# Swapping side chains on a nanobody against a cyclic nucleotide-binding domain protein

The target is a cyclic nucleotide-binding domain-containing protein from Chloroflexota, perhaps just one domain of it. The binder is a nanobody, altered a swap or two at a time, always starting from the running best, meaning the design predicted to bind best so far. No binding was measured for any of this: the structures and the rankings are all computed predictions.

Target sequence: MFLDNMSVDEPNHWLVTWAYGGETFEMLRSYAEEVRYPARATIFSEGDPSDAMYLIVEGMALVTHIDENGEERTLSIVTEGQSFGEVGLLLGQPRHATIAAGLDMRLLKITPAVLQQLEKDKPGLMLTVYKTLAQTLADQWMRGAPWATKSRKVG

Starting binder sequence: EVQLLESGGGLVQPGGSLRLSCAASGRTSSIFLMGWFRQAPGKGREFVATIYSSAGFTYYGDSVKGRFTISRDNSKNTAYLQMNSLRAEDTAVYYCAALVRTNVLLSSERNYRYWGQGTQVTVSS

Modelled complex:
Amino acid sequence: MFLDNMSVDEPNHWLVTWAYGGETFEMLRSYAEEVRYPARATIFSEGDPSDAMYLIVEGMALVTHIDENGEERTLSIVTEGQSFGEVGLLLGQPRHATIAAGLDMRLLKITPAVLQQLEKDKPGLMLTVYKTLAQTLADQWMRGAPWATKSRKVG
Amino acid sequence: EVQLLESGGGLVQPGGSLRLSCAASGRTSSIFLMGWFRQAPGKGREFVATIYSSAGFTYYGDSVKGRFTISRDNSKNTAYLQMNSLRAEDTAVYYCAALVRTNVLLSSERNYRYWGQGTQVTVSS
Repeated sequence: MFLDNMSVDEPNHWLVTWAYGGETFEMLRSYAEEVRYPARATIFSEGDPSDAMYLIVEGMALVTHIDENGEERTLSIVTEGQSFGEVGLLLGQPRHATIAAGLDMRLLKITPAVLQQLEKDKPGLMLTVYKTLAQTLADQWMRGAPWATKSRKVG
Repeated sequence: EVQLLESGGGLVQPGGSLRLSCAASGRTSSIFLMGWFRQAPGKGREFVATIYSSAGFTYYGDSVKGRFTISRDNSKNTAYLQMNSLRAEDTAVYYCAALVRTNVLLSSERNYRYWGQGTQVTVSS
């Protein structure tokens, strides 16, 4: 079902190629903690310490921002088979955006400790995971992802 | 291939209500979000509202929040825009649009792949 809902033209298909519905995803599930959030819950806020990245097993997350008037603006959505929170984690920086549950969610929480253990135990899998993340981030940059457009200036 | 067909536009007095419909046909399983944009004379397209599922996520542009309600009937592949407390500045051609990619800006028209032909809404006394 999850793979059947993804188009081959969708740039964020990393679960189609390696993580979800295959051996890679089952290995990630065996190392990572599953966490749940009810709809409308905040998962983390912009500026929070980056302590994990998340893979969406079920549900949909909202990428949001509080503008200067205090109004919440939903910039984009992230759906099943996609990840979030990796930018700040990989760069050692605070969260770049606020993430909230748009629906009831099931997530895999992937901490630095989980990444370290997988790097030891499953280096080939982690090479694939990191390549997939790099491709996803490059695509988001090219399309003007919400968190990227915030920092870019028109010359 | 997806086709979108709007209906329900017309002439209404200030303070009145209209309901727009957008029927989708073709490869409708590829649609993540259905939404509405509007274009007033001499202006660019303005984001109005978008919806992920019939019971799920909705999001509204600032100028219509609290007055407009978007809904979706997945069994009919149809999105609806209930427009209440209409004002003269709501006069525009209203376009239905479908977003088939995620993790892109929801309010940017360039990210919506499929578009209807538009339906005219005129708010005047």

Numbering runs sequentially along each chain, not by an antibody scheme. In its modelled pose, the starting nanobody lies mainly on target strands. From CDR1, L33 reaches target I77. From CDR2, Y52 and F57 cover a greasy patch around target M60, L62 and I77, with Y59 on T74. Framework D62 pairs with target R73. CDR3 runs alongside the target, its N103 and L106 making backbone hydrogen bonds to I77 and L75, while R101 sits near target E10 and, less comfortably, R143.

1. How should the L105F + L106M mutant be ranked against the running best in binding the target? In CDR3, L105 rests on target P146, while L106 pairs backbone to backbone with L75 and covers L75 and S76. The mutant is predicted to rank below the running best, which stays unchanged. The model finds no pose it trusts, so the contacts can't say which swap does the harm.

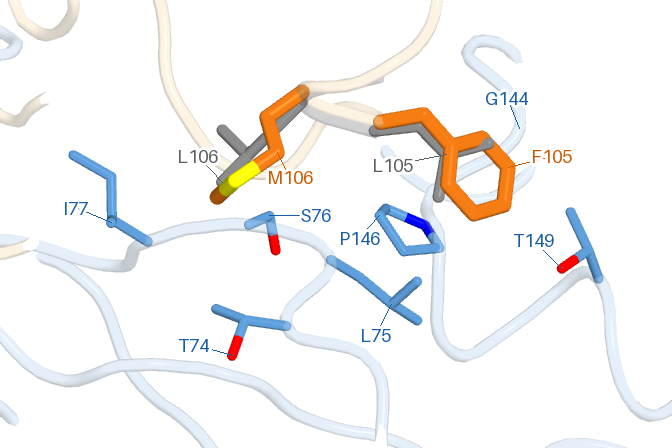
L105F + L106M near target L75, S76 and P146, with the old side chains gray, the new ones orange and the target's residues blue. The close-ups each come from a single predicted structure, whose polar contacts are dashed; some don't hold up in repeat predictions, and the text doesn't count them.

2. If you have time, could you check whether L33M gives the target a stronger partner than the running best? L33, in CDR1, sits against target I77. Yes, a stronger partner, by prediction, and L33M is carried forward. M33 touches the same isoleucine, so the contacts don't explain the gain; perhaps the longer, flexible side chain simply fits better.

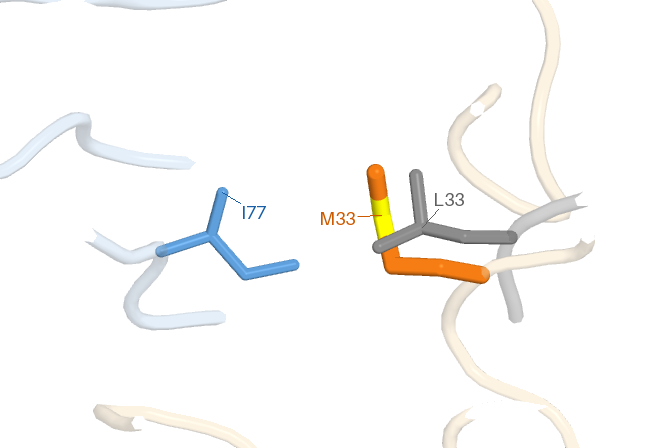
L33M beside target I77.

3. Would the T102I mutant be preferred over the running best for engaging the target? T102, in CDR3, lies against target I77 and T79, hydrogen-bonds to Q82, and makes a backbone hydrogen bond to R143. No, the running best is predicted to bind better and is kept. The mutant's pose is uncertain, but isoleucine's side chain cannot hydrogen-bond, which may be part of the cost.

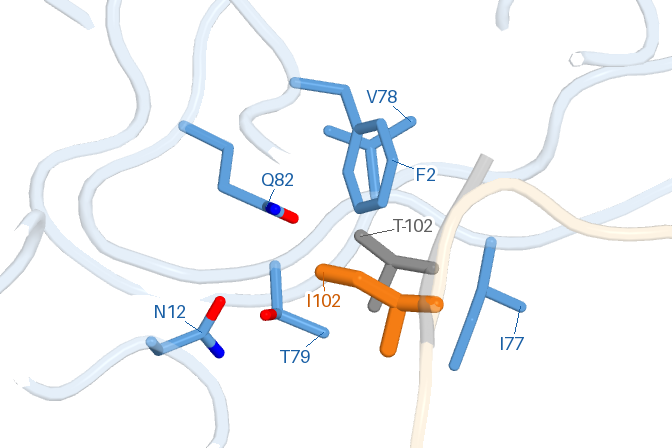
T102I near target I77, T79 and Q82.

4. What would you expect if Y52K were applied to the binder and then tested against the target? Y52, in CDR2, covers target M60, I77 and T79. Expect much weaker binding, according to the prediction; the running best stands. No dependable pose emerges. A likely reason is that lysine puts a charge where an aromatic ring had covered a mostly nonpolar patch.

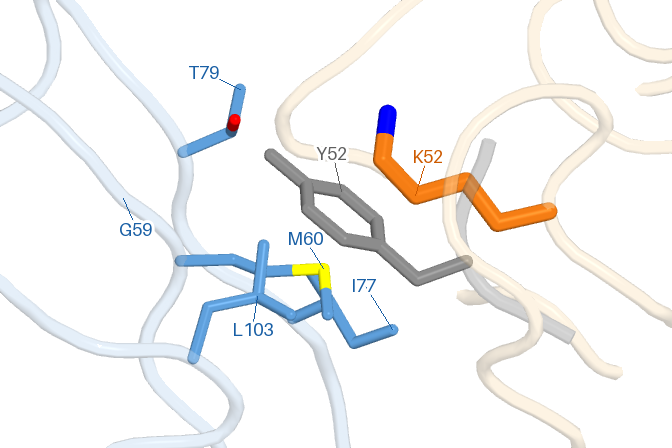
Y52K near target M60, I77 and T79.

5. Relative to the running best, would N103G be expected to raise or lower binding to the target? N103, in CDR3, pairs backbone to backbone with target I77. Neither: predicted binding is about the same, and the swap is not carried forward. G103 keeps that pairing although the pose shifts, which suggests the asparagine side chain matters little here.

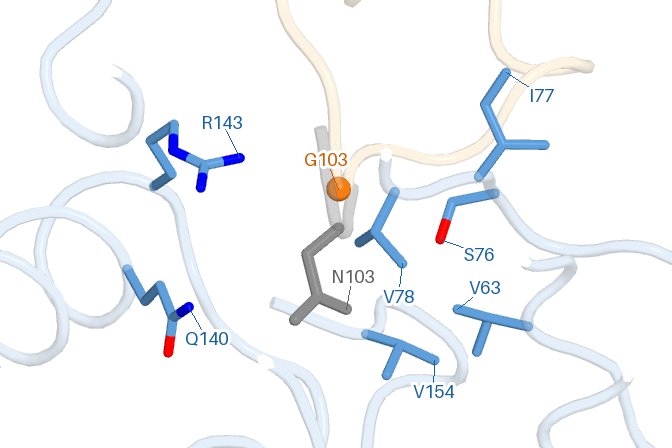
N103G beside target I77.

6. How should the A55L + F57M mutant be ranked against the running best in binding the target? Both positions are in CDR2: A55 only grazes target L103, while F57 covers M60, L62 and T74. Below it, the prediction says, so neither swap is kept. With no reliable pose, the blame can't be divided, though losing the aromatic ring at 57 may contribute.

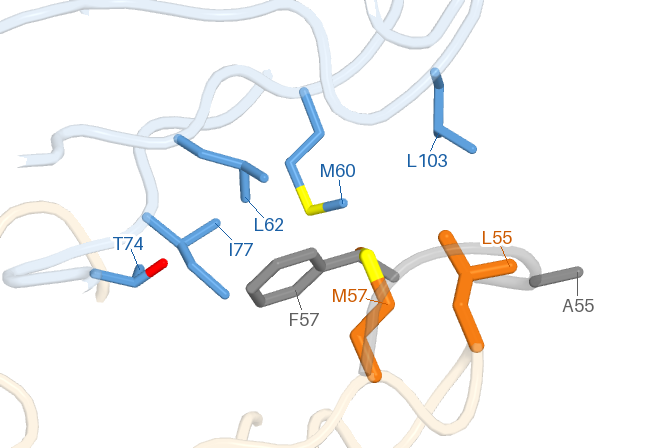
A55L + F57M near target M60, L62, T74 and L103.

7. If you have time, could you check whether A55S + F57W gives the target a stronger partner than the running best? These are the same two positions, with A55 still grazing target L103 and F57 still on M60, L62 and T74. Yes, a stronger one is predicted, and both swaps are carried forward. S55 now rests on L103, W57 also reaches I77, and the binder's Y59 gains a hydrogen bond to the backbone of T74. Tryptophan's larger aromatic surface plausibly helps, but the swaps were not separated.

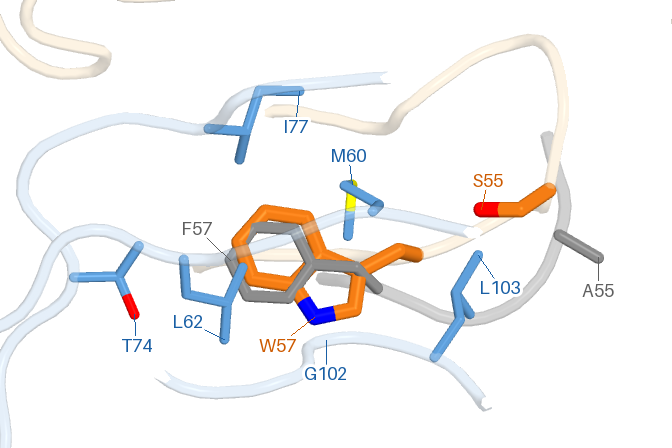
A55S + F57W near target M60, L62, I77 and L103.

8. Would the S54K mutant be preferred over the running best for engaging the target? S54, in CDR2, has no steady contact with the target. Yes, it is predicted to bind better, and S54K joins the running best. K54 forms a salt bridge with target E80, and opposite charges meeting is the likely reason. Elsewhere, the binder's N103 picks up a hydrogen bond to S76.

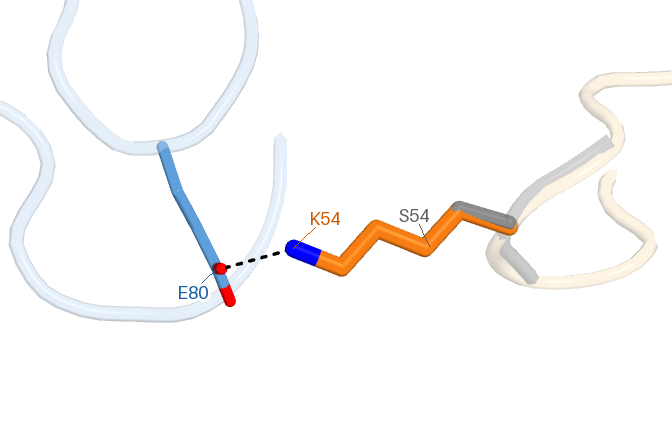
S54K beside target E80.

9. What would you expect if S55K were applied to the binder and then tested against the target? S55 rests on target L103. Expect roughly unchanged binding, on the model's ranking, so serine stays. K55 still lies against L103, and the neighboring W57 now touches G102. The lysine finds no acidic partner, which may be why its charge brings no gain.

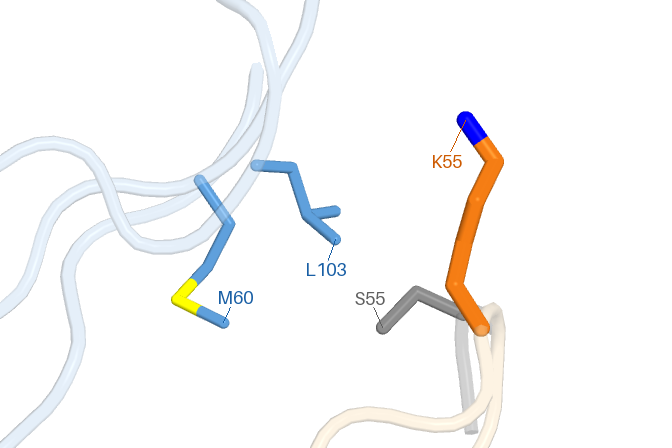
S55K near target M60 and L103.

10. Relative to the running best, would S53T + S107E be expected to raise or lower binding to the target? Neither S53, in CDR2, nor S107, in CDR3, has a steady target contact. Raise it, most likely, according to the prediction, and both swaps are carried forward. T53 still touches nothing steadily, while E107 forms a salt bridge with target R73. That pairing of opposite charges is the visible candidate, though the swaps were never tried apart.

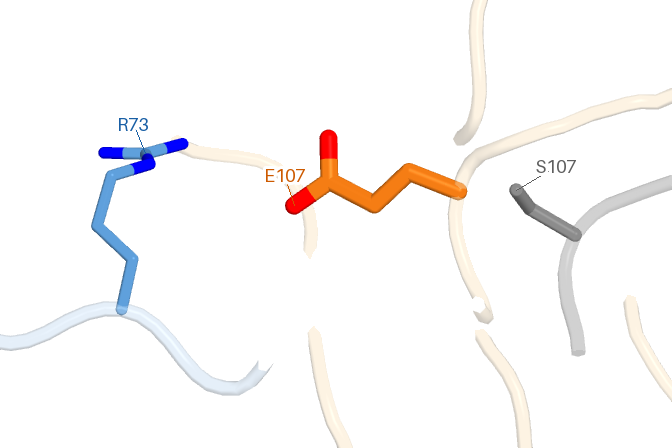
The S107E part of S53T + S107E, beside target R73.

11. How should the V100Y + T102Y mutant be ranked against the running best in binding the target? Both are in CDR3. V100 lightly brushes target S7 and E10; T102 hydrogen-bonds to E10 and Q82, and its backbone also bonds to E10. Below the running best, by prediction, so neither swap is kept. Y100 covers D9 and Y102 covers Q82, but S55 loses L103 and R101 loses E10. Perhaps the bulky rings disturb their surroundings.

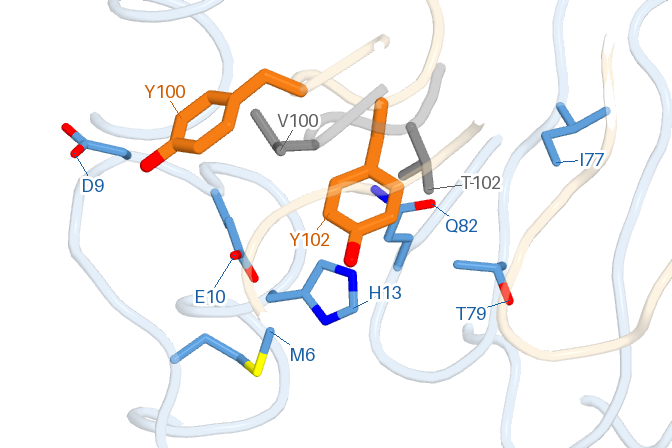
V100Y + T102Y near target D9, E10 and Q82.

12. If you have time, could you check whether W57H gives the target a stronger partner than the running best? W57 covers target M60, L62, T74 and I77. No, a weaker one is predicted, and tryptophan stays. H57 keeps M60, touches L103 and hydrogen-bonds to the backbone of G102. Y59 and T102 now reach I77, and Y114 bonds to D9, yet Y59 loses its bond to the T74 backbone and N103 its bond to S76. Histidine's smaller, more polar ring probably suits this greasy patch less well.

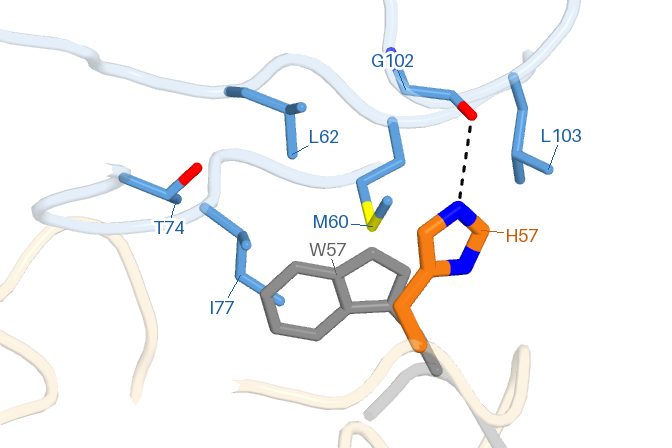
W57H near target M60, L62, I77 and G102.

13. Would the S29N + L106W mutant be preferred over the running best for engaging the target? S29, in CDR1, barely meets target N5; L106 pairs with the L75 backbone and covers L75 and S76. No, the running best is predicted to bind far better and is retained. N29 only brushes D4. W106 keeps the backbone pairing and spreads over T74 and I77 as well, but W57 loses I77 and Y59 its bond to the T74 backbone. Tryptophan's bulk may be displacing these neighbors.

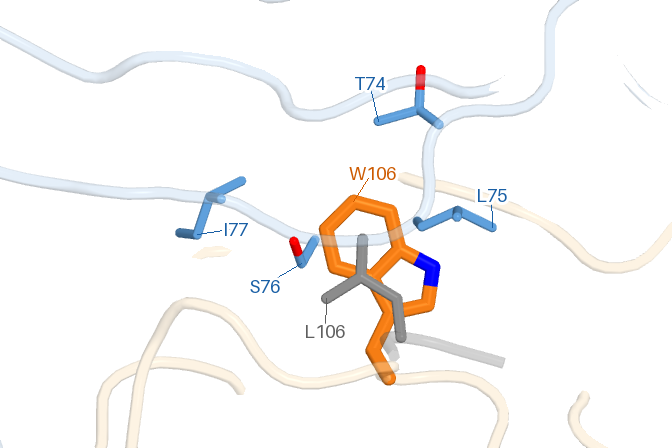
The L106W part of S29N + L106W, near target T74, L75, S76 and I77.

14. What would you expect if L105I were applied to the binder and then tested against the target? L105 now rests on target L75. Expect roughly unchanged binding, the prediction says, and leucine stays. I105 shifts to P146, while R101 loses E10 and E107 loses its salt bridge with R73. The contacts don't show what offsets those losses.

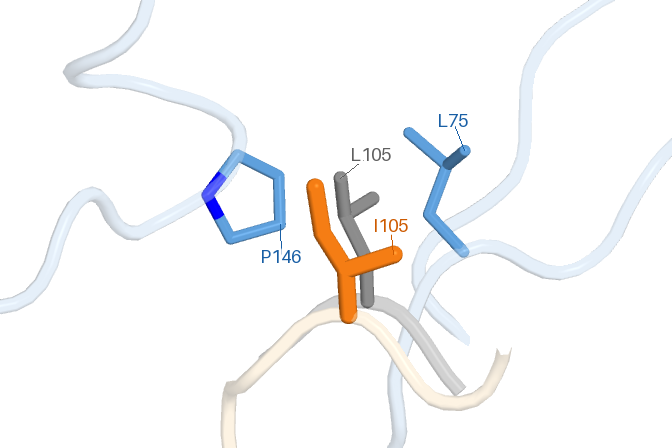
L105I near target L75 and P146.

15. Relative to the running best, would L106R + E107Y be expected to raise or lower binding to the target? L106 pairs with the L75 backbone and covers L75 and S76; E107 forms a salt bridge with target R73. Lower it, and by a lot, in the model's estimate; neither swap is kept. The pose can't be trusted, and the two effects can't be separated. Still, the pair trades a greasy side chain for a charged one and removes the acid facing R73.

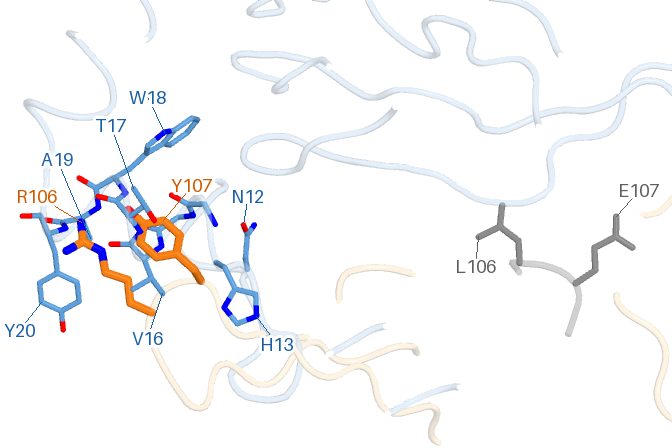
L106R + E107Y laid onto the earlier design's pose, with target residues N12 to Y20 drawn.

16. How should the K54D + Y59W mutant be ranked against the running best in binding the target? K54 forms a salt bridge with target E80, while Y59 covers T74 and hydrogen-bonds to its backbone. Below it, by prediction, so both original residues stay. D54 makes no steady contact, as expected for an acid near an acid. W59 covers R73 and T74 without the hydrogen bond, and R101 loses E10. How much each swap costs is unknown.

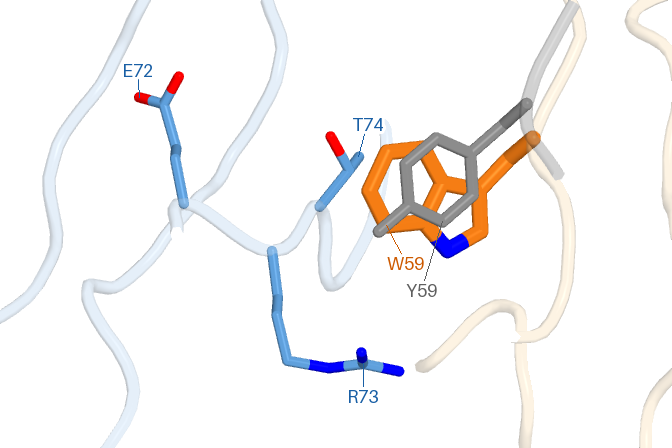
The Y59W part of K54D + Y59W, near target R73 and T74.

17. If you have time, could you check whether F32A gives the target a stronger partner than the running best? F32, in CDR1, sits against target M6. Yes, a stronger partner is predicted, and F32A is carried forward. A32 touches nothing steadily. T102, however, now covers I77 and T79 and hydrogen-bonds to T79, while R101 loses E10 and N103 loses S76. Removing the bulky ring may let CDR3 settle differently, but that is a guess.

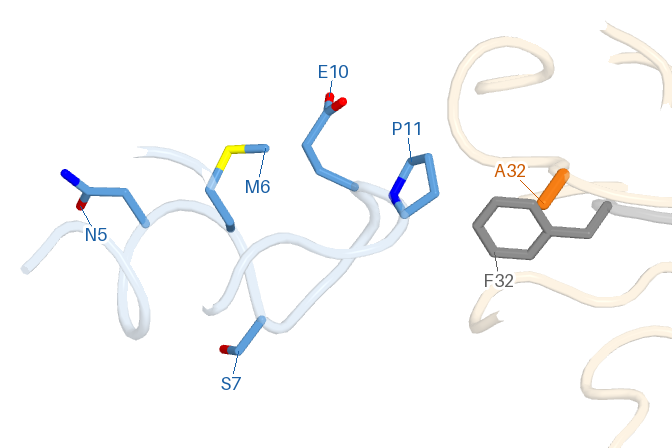
F32A near target M6.

18. Would the Y52M mutant be preferred over the running best for engaging the target? Y52 covers target M60, I77 and T79. No, the running best is predicted to bind better, and tyrosine stays. M52 still reaches M60 and I77 but not T79. Greasiness alone seems not to be enough here; the aromatic ring probably matters.

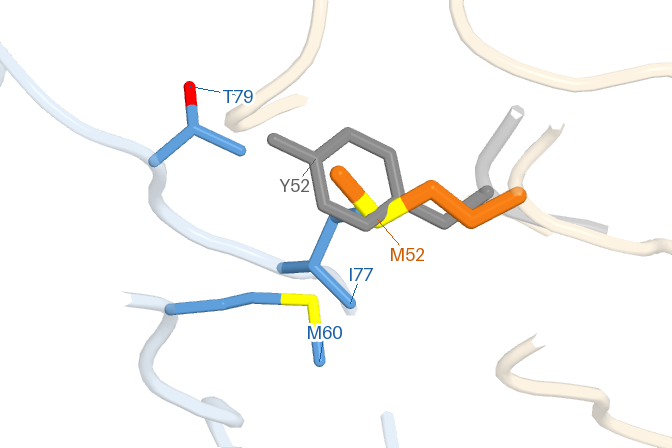
Y52M near target M60, I77 and T79.

The overall best is therefore the F32A mutant, which carries F32A, L33M, S53T, S54K, A55S, F57W and S107E. It is predicted to bind far better than the starting design, with a confidently modelled interface.

Final binder sequence: EVQLLESGGGLVQPGGSLRLSCAASGRTSSIAMMGWFRQAPGKGREFVATIYTKSGWTYYGDSVKGRFTISRDNSKNTAYLQMNSLRAEDTAVYYCAALVRTNVLLESERNYRYWGQGTQVTVSS

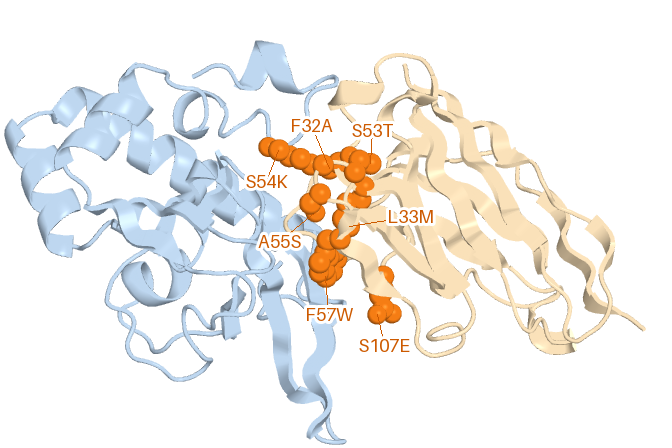
The whole final complex, with the target pale blue, the binder pale orange and the side chains that differ from the start shown as orange spheres.

What does this target want from a binder? Above all, the predictions favor aromatic cover over the patch around target M60, L62, T74 and I77. Tyrosine at 52 outranks both lysine and methionine. At 57, tryptophan outranks histidine, and it arrived in a pair that improved on phenylalanine. Methionine at 33 is favored over leucine against I77.

Along the CDR3 strand, leucine at 106 is the safest choice: methionine, tryptophan and arginine all came in losing pairs, so their separate costs are unproven. Position 103 seems to work mainly through its backbone, since glycine does as well as asparagine. At 102, the predictions favor small, polar threonine; isoleucine ranks lower, as does tyrosine, though tyrosine came with a second swap.

Charge should answer charge. Lysine at 54 suits target E80, and an acid there looks unwise, though aspartate was tried only alongside Y59W. Glutamate at 107 may suit R73, but its gain came with S53T, and its salt bridge isn't among the final design's contacts; D62 holds R73 there.

Finally, avoid bulk for its own sake. Alanine at 32 is favored over phenylalanine, and the wider cover of tryptophan at 106 came with a much worse ranking. New contacts help, on these predictions, only when the rest of the interface keeps its place.